# Reading an interface: a nanobody against the copper chaperone PCu(A)C

Our target is PCu(A)C from Pseudomonadota, possibly just one domain of it: MIRALARPALLGAALLATGLAGCGEAPVLRVDHAYVRLSAVKGNPSAAYFTVHGGPAATRLLSVTSPFVVKSELHASMQHNGAAMMMPERAIDVPAKAELTFAPGGRHAMFYDVNESVKPGGRIPLVFTFADNSRIEVTAPVIAAGDSAPKE

Our starting binder is this nanobody: QVQLVESGGGLVQAGGSLRLSCTASGRTSSLYAVAWFRQAPGKERDRVSAIYLKVDLTWYHDSVKGRFTISRDNAKNTVYLQMNSLKPEDTAVYYCAALKKLKGFGVESYDYWGQGTQVTVSS

Backbone model:
Amino acid sequence: MIRALARPALLGAALLATGLAGCGEAPVLRVDHAYVRLSAVKGNPSAAYFTVHGGPAATRLLSVTSPFVVKSELHASMQHNGAAMMMPERAIDVPAKAELTFAPGGRHAMFYDVNESVKPGGRIPLVFTFADNSRIEVTAPVIAAGDSAPKE
Amino acid sequence: QVQLVESGGGLVQAGGSLRLSCTASGRTSSLYAVAWFRQAPGKERDRVSAIYLKVDLTWYHDSVKGRFTISRDNAKNTVYLQMNSLKPEDTAVYYCAALKKLKGFGVESYDYWGQGTQVTVSS
Repeated sequence: MIRALARPALLGAALLATGLAGCGEAPVLRVDHAYVRLSAVKGNPSAAYFTVHGGPAATRLLSVTSPFVVKSELHASMQHNGAAMMMPERAIDVPAKAELTFAPGGRHAMFYDVNESVKPGGRIPLVFTFADNSRIEVTAPVIAAGDSAPKE
Repeated sequence: QVQLVESGGGLVQAGGSLRLSCTASGRTSSLYAVAWFRQAPGKERDRVSAIYLKVDLTWYHDSVKGRFTISRDNAKNTVYLQMNSLKPEDTAVYYCAALKKLKGFGVESYDYWGQGTQVTVSS
């Protein structure tokens, strides 16, 4: 009588744990680790670096802008005849749940004519615009050309 | 939950100066930015200057750079626009606006608006 063994429920519980844990999360489109490296040479473009975390659906990053930057472009490395080249892109694909790092030597945003009020050691407001017209706003640290990238 | 009141508008001759004030009341401690916009008759409302309180940066439209200065007095919850070397082209209704959270730069992004104050620059 003690082995009435209503233990099929244990198997159901294990299946629920594996299924629900994987499906229950709601990823959120977000940006972190943003920073701007100012050019050492007046008139040369500066660069913005950051990480884009994809949300529940695929999208595209269309622009990274600031009220303190006259013009910005997205750049990505691509293969051309077996050589890597940095090429301007109108948009960068962001797959669902992806982690897309914009780092030196890879993808970045090129910033032209950064306002002189923006100094190393300061901060700059950035707006990330995506294909669904959603906007993500971050405040990014600003570093000089020779500085180490900010730690988290 | 934030109210903005402008003052200091009026009639002035070209080359003159005015100082606009924007006094905020209510839950002002969370404001990200305060900006001045202006609208001349038949024109769109344009941003003239902004102060980004959370990052301590100021922005000026090219048409006013060097002539206008935005500043703040946190103790009085007041933002000023000092307008020097005024031109007839500066004639407009000037609006103070406040931004709770950085979400953009234009008119559509600002959460709170004052009633506007008329500035008229005669030649």

The site combines target loops, carrying Pro67, Phe68 and Asn115 through Val118, with strands carrying Arg123 through Pro125, Val127, Arg135 and Glu137 through Thr139. The binder approaches mainly with its CDR2 and CDR3 loops. Numbering runs sequentially along each chain, not by an antibody scheme.

Nothing here is measured: every structure and every effect is a prediction. We compare each candidate with the parent sequence, meaning the best design so far.

## 1. Leu102Phe

Against the parent sequence, Leu102Phe lowers predicted affinity. The binder's Leu102, in CDR3, rests on the target's Pro125 and Glu137, and its backbone hydrogen-bonds to Glu137. With phenylalanine, no reliable binding pose emerges. Perhaps the rigid ring fits these strands less well than leucine.

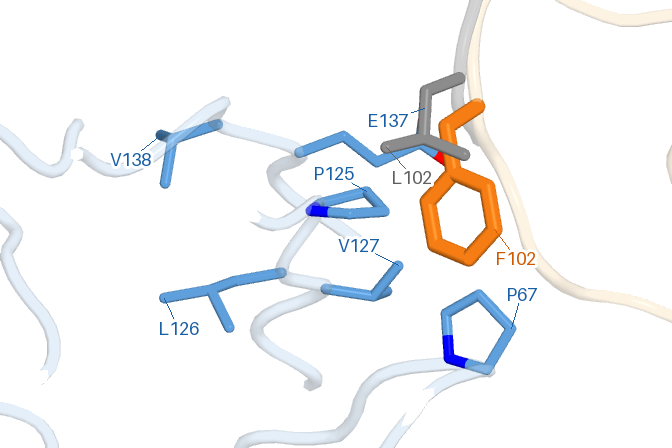
Leu102Phe overlaid on the parent's pose, with the old side chain gray, the new one orange, and target residues, including Pro125 and Glu137, blue. Each close-up shows one of several predicted models, with close polar atoms joined by dashes; the text counts only contacts that most of the models share.

## 2. Phe105His

Phe105His brings essentially no change in modelled binding. In CDR3, Phe105 lies across the target's Thr65, Ser66, Pro67 and Val127, while histidine reaches only Pro67. So the phenyl ring's broad contact seems to be worth little, though we keep the parent sequence.

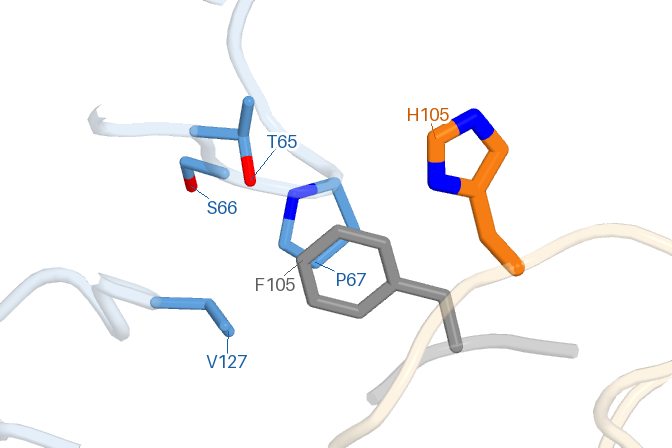
Phe105His with target Thr65, Ser66, Pro67 and Val127.

## 3. Tyr52His

The Tyr52His candidate is predicted to be less able to bind. Tyr52, in CDR2, sits against the target's Pro67 and Phe68, natural partners for an aromatic ring. Histidine, smaller and more polar, may cover them poorly, and its placement on the target is uncertain.

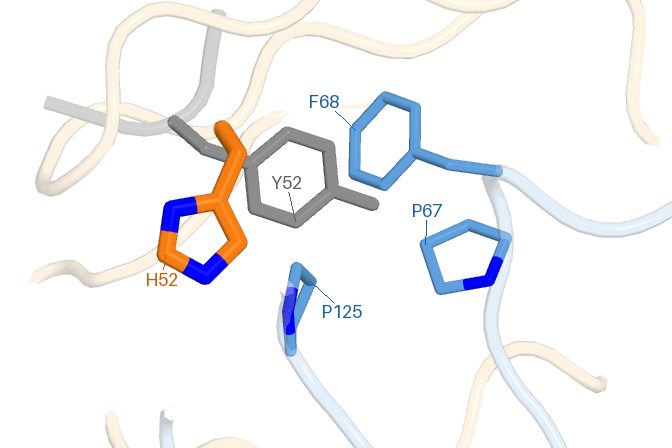
Tyr52His with target Pro67, Phe68 and Pro125.

## 4. Phe105Ala

Now take Phe105Ala: predicted binding improves. Alanine keeps only the contact with the target's Pro67, but look at the rest of the binder. Arg47 gains a hydrogen bond to the Pro67 backbone, Trp59 reaches the target's Asn115, and Leu102 meets Pro67.

Removing the ring, which histidine does not do, may let the neighbors settle closer. This candidate becomes the parent sequence.

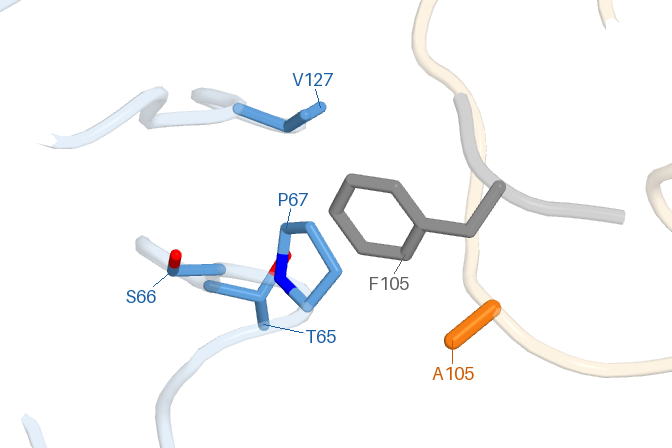
Phe105Ala with target Thr65, Ser66, Pro67 and Val127.

## 5. Tyr32Trp

If we make Tyr32Trp, binding is expected to be far better. Tyr32, in CDR1, only grazes the target's Pro125 and Glu137. Tryptophan lies against both, extends to Thr139 and hydrogen-bonds to Glu137. Its larger ring plausibly fills a gap while presenting an NH donor.

The binder's Val55 also picks up the target's Arg123 and Ile124, although the contacts just gained by Arg47, Trp59 and Leu102 disappear. We carry Trp32 forward alongside Ala105.

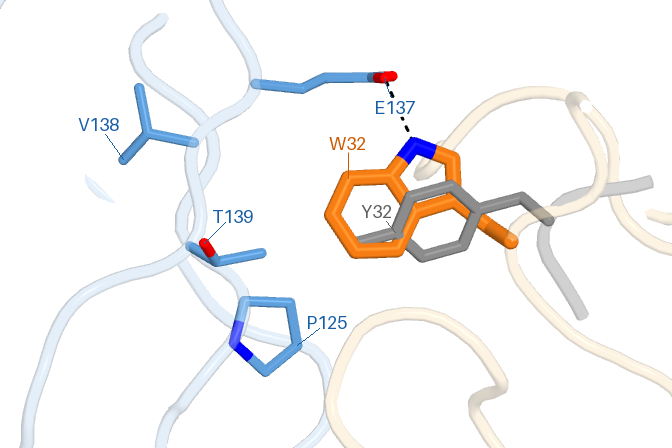
Tyr32Trp with target Pro125, Glu137, Val138 and Thr139.

## 6. Val55Asp

With that new baseline, Val55Asp sharply lowers predicted affinity. Val55, in CDR2, nestles among the target's Arg123, Ile124, Pro125 and Thr139. You might expect aspartate to pair with the arginine, yet no convincing complex forms. Burying a charge in this snug spot probably costs too much.

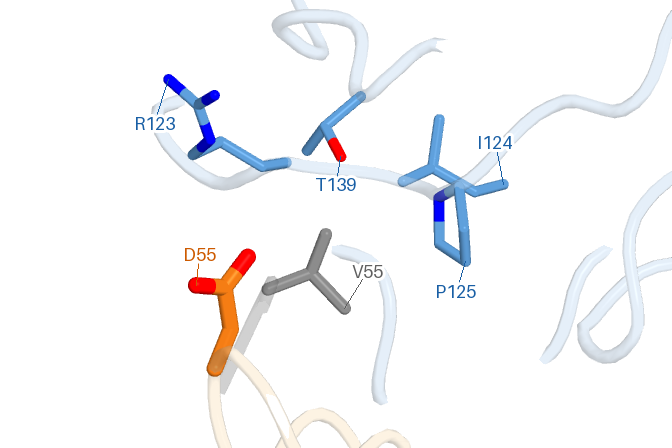
Val55Asp with target Arg123, Ile124, Pro125 and Thr139.

## 7. Lys54Tyr

The computed outcome of Lys54Tyr is a large loss. Lys54, in CDR2, starts out with a backbone hydrogen bond to the target's Arg123, but in the current parent it merely brushes Thr139. Tyrosine leaves the pose unresolved, and so slight a contact does not explain why.

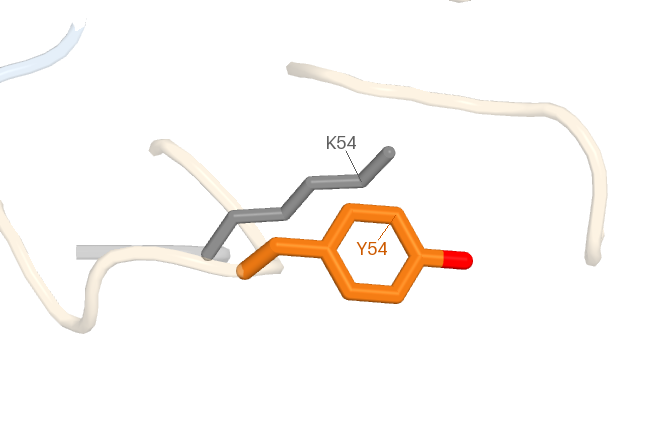
Lys54Tyr, with no target residue near enough to draw.

## 8. Leu57Glu

Leu57Glu is predicted to leave the binder much less able to bind. Leu57, also in CDR2, leans on the target's Phe68 and Val118, both hydrophobic. Glutamate gives no dependable pose, presumably because this patch offers a carboxylate nothing in exchange for the water it sheds.

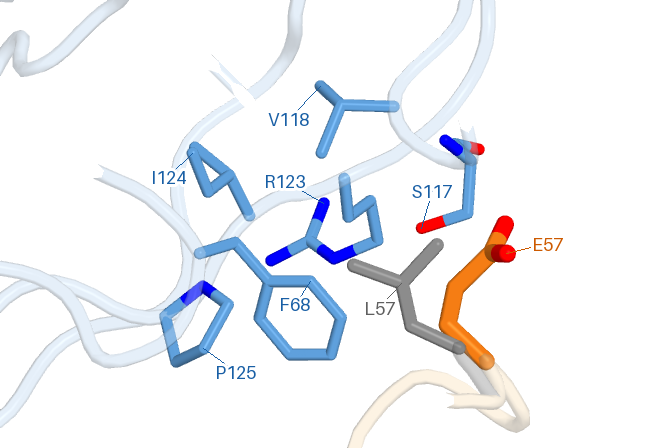
Leu57Glu overlaid on the parent's pose, near target Phe68 and Val118.

## 9. Leu57Val

Consider Leu57Val: modelled binding worsens greatly. Valine is still hydrophobic, but the binder no longer docks convincingly. Shorter, and branched nearer the backbone, it may be unable to span the target's Phe68 and Val118 as leucine does.

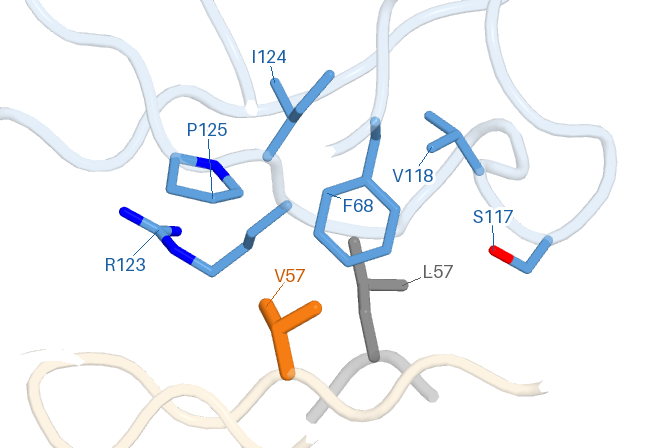
Leu57Val near target Phe68, Ser117 and Val118.

## 10. Leu57Trp

With Leu57Trp, binding is expected to be far poorer. Tryptophan offers the target's Phe68 and Val118 more nonpolar surface, yet yields no trustworthy pose. Together, these three swaps suggest that the patch selects for leucine's shape as well as its hydrophobicity.

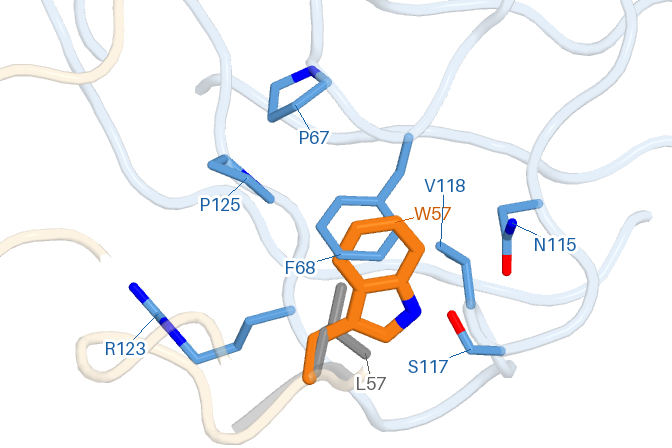
Leu57Trp overlaid on the parent's pose, near target Pro67, Phe68 and Val118.

## 11. Tyr52Phe

Relative to the parent sequence, Tyr52Phe cuts predicted affinity steeply. The ring that meets the target's Pro67 and Phe68 remains, and only the hydroxyl goes, yet the pose becomes unreliable. We see no hydrogen bond from that hydroxyl to the target, so the contacts leave this unexplained.

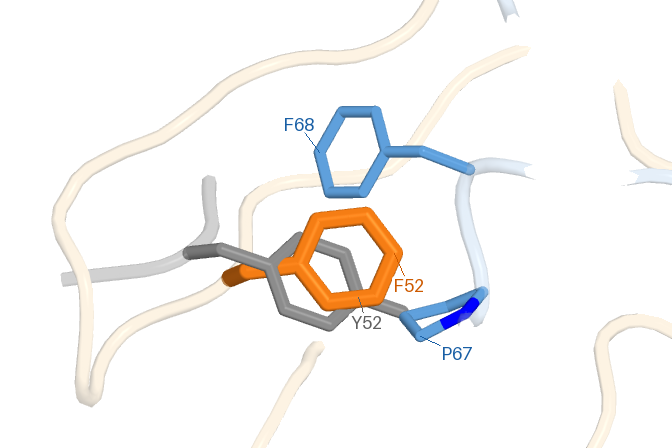
Tyr52Phe with target Pro67 and Phe68.

## 12. Trp32His

Trp32His produces a large loss in computed binding. Histidine could also donate a hydrogen bond to the target's Glu137, but no clear pose emerges. Like tyrosine, it has a single ring, and probably cannot cover Pro125, Glu137 and Thr139 as tryptophan does.

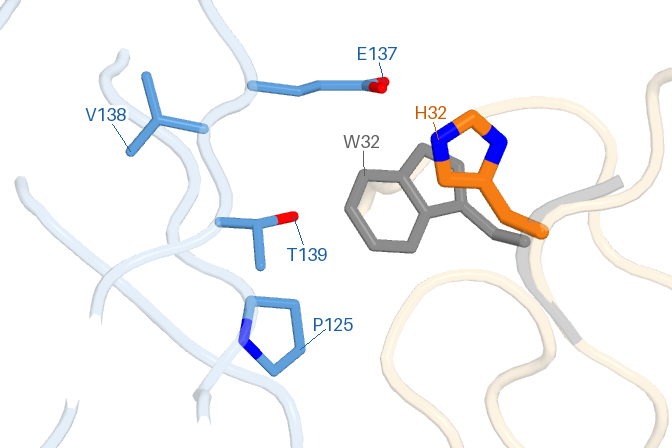
Trp32His with target Pro125, Glu137, Val138 and Thr139.

## 13. Ser109Asn

The Ser109Asn candidate is predicted to bind about as well as its parent. Neither residue at this CDR3 position holds a lasting contact with the target. The binder's Leu102 adds contacts with the target's Pro67 and Pro125, to no evident benefit, and Ser109 stays.

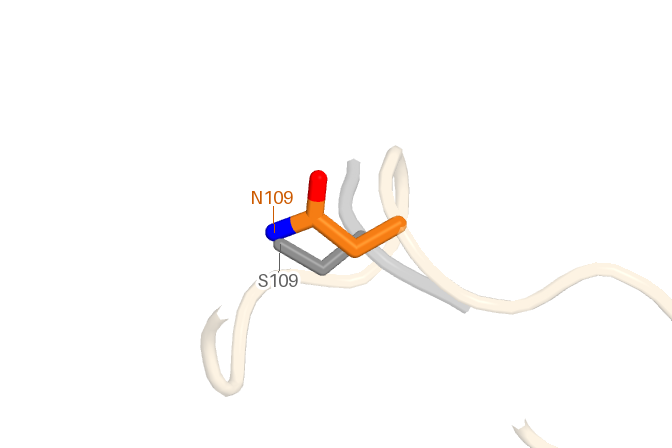
Ser109Asn, with no target residue near enough to draw.

## 14. Leu102Trp

Next comes Leu102Trp: predicted binding worsens markedly. In the current parent, Leu102 touches the target's Val127 and Glu137, and its backbone hydrogen-bonds to Arg135 and Glu137. Tryptophan, like phenylalanine, gives no credible pose. A bulky ring may push that backbone away from the strand.

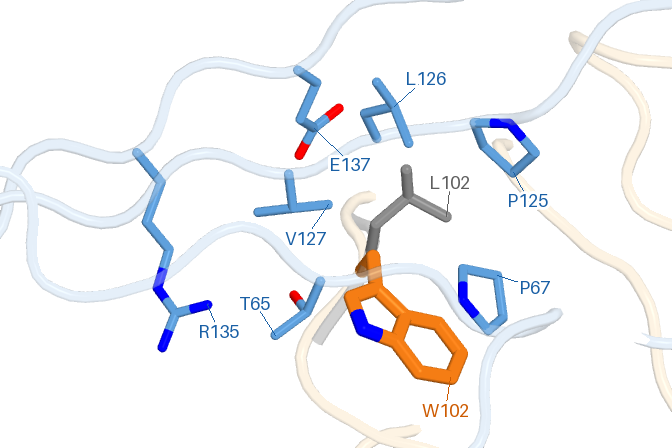
Leu102Trp with target residues including Val127, Arg135 and Glu137.

## 15. Leu102Lys

If we make Leu102Lys, binding is expected to be much poorer. A salt bridge to the target's Glu137 looks possible, but no well-defined complex appears. The target's Val127 is nonpolar and its Arg135 positive, so a compact, uncharged side chain probably suits this spot best.

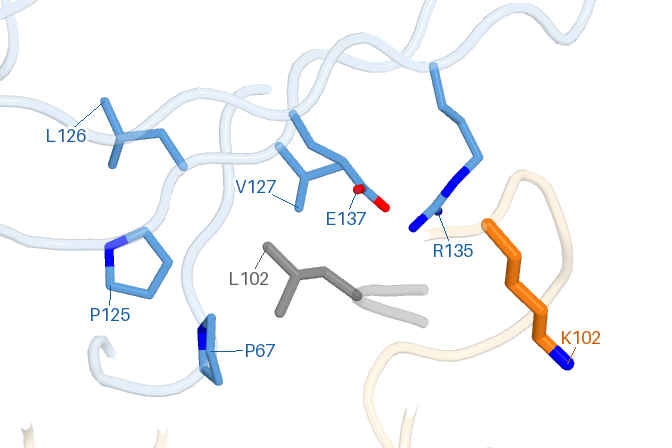
Leu102Lys overlaid on the parent's pose, near target Val127, Arg135 and Glu137.

## 16. Lys54Glu

Against the parent sequence, Lys54Glu greatly lowers predicted affinity. Lysine's faint contact with the target's Thr139 gives way to an uncertain pose. Since neutral tyrosine does the same, charge reversal cannot be the whole story. Lys54 might support the loop's shape, but the contacts cannot tell us.

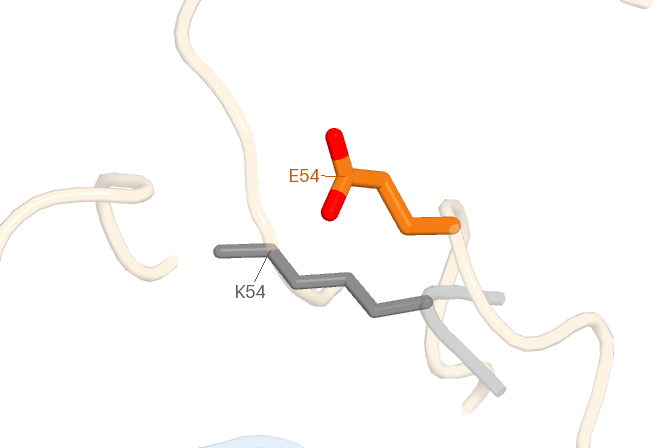
Lys54Glu, with no target residue near enough to draw.

## 17. Tyr52Ile

The modelled outcome of Tyr52Ile is a large loss. Isoleucine replaces the flat ring against the target's Pro67 and Phe68 with a branched chain, and finds no secure pose. Recalling histidine and phenylalanine, we can infer that both ring and hydroxyl matter here.

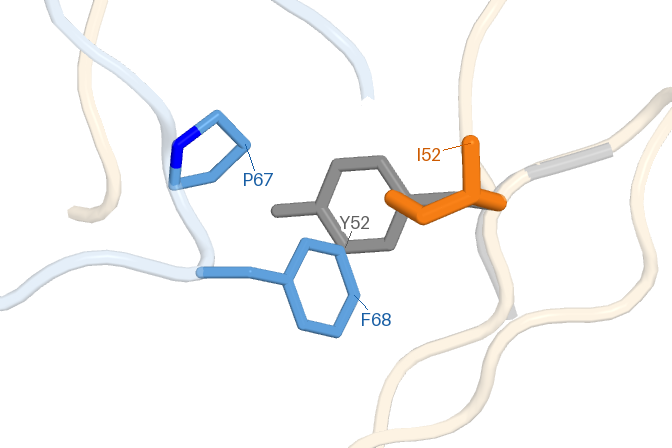
Tyr52Ile overlaid on the parent's pose, with target Pro67 and Phe68.

## 18. Trp59Leu

Trp59Leu is predicted to leave the binder better able to bind. Trp59, in CDR2, has by now lost its initial hydrogen bond to the backbone of the target's Pro67 and touches only Phe68. Leucine keeps Phe68 and adds Asn115, perhaps because a smaller side chain fits more easily between those loops. We keep this swap.

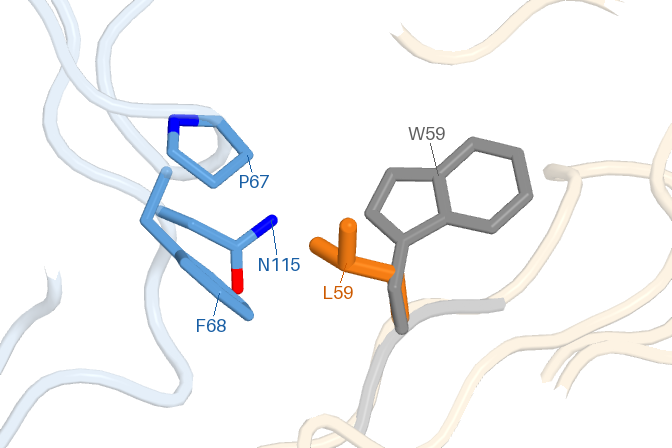
Trp59Leu with target Pro67, Phe68 and Asn115.

## What this target wants

The best design is Tyr32Trp + Trp59Leu + Phe105Ala, predicted to bind far better than the start, with a confidently modelled interface: QVQLVESGGGLVQAGGSLRLSCTASGRTSSLWAVAWFRQAPGKERDRVSAIYLKVDLTLYHDSVKGRFTISRDNAKNTVYLQMNSLKPEDTAVYYCAALKKLKGAGVESYDYWGQGTQVTVSS

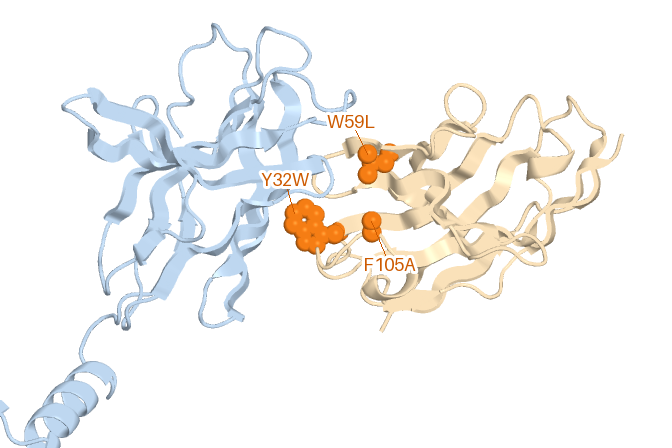
The final complex, target pale blue and binder pale orange, with side chains that differ from the start as orange spheres.

On the target's strands, the predictions favor the binder's Trp32, covering Pro125 and Thr139 and hydrogen-bonding to Glu137. They favor a small, nonpolar Val55 against Arg123 through Pro125, and Leu102 against Val127, with its backbone bonded to Arg135 and Glu137.

On the target's loops, they favor the binder's Tyr52, hydroxyl included, against Pro67 and Phe68, with leucines at 57 and 59 sharing Phe68. The binder's Thr58, never swapped, adds a backbone hydrogen bond to the target's Ser117. Binder position 105 does best as a small alanine, and Lys54 is worth keeping despite its scant contact.

What the predictions disfavor is charge at binder positions 55, 57 and 102, even where a target residue seems to invite a salt bridge, along with rings at 102 and a larger or smaller side chain at 57. This target appears to want closely fitted, mostly nonpolar side chains, with extra bulk only where there is room for it.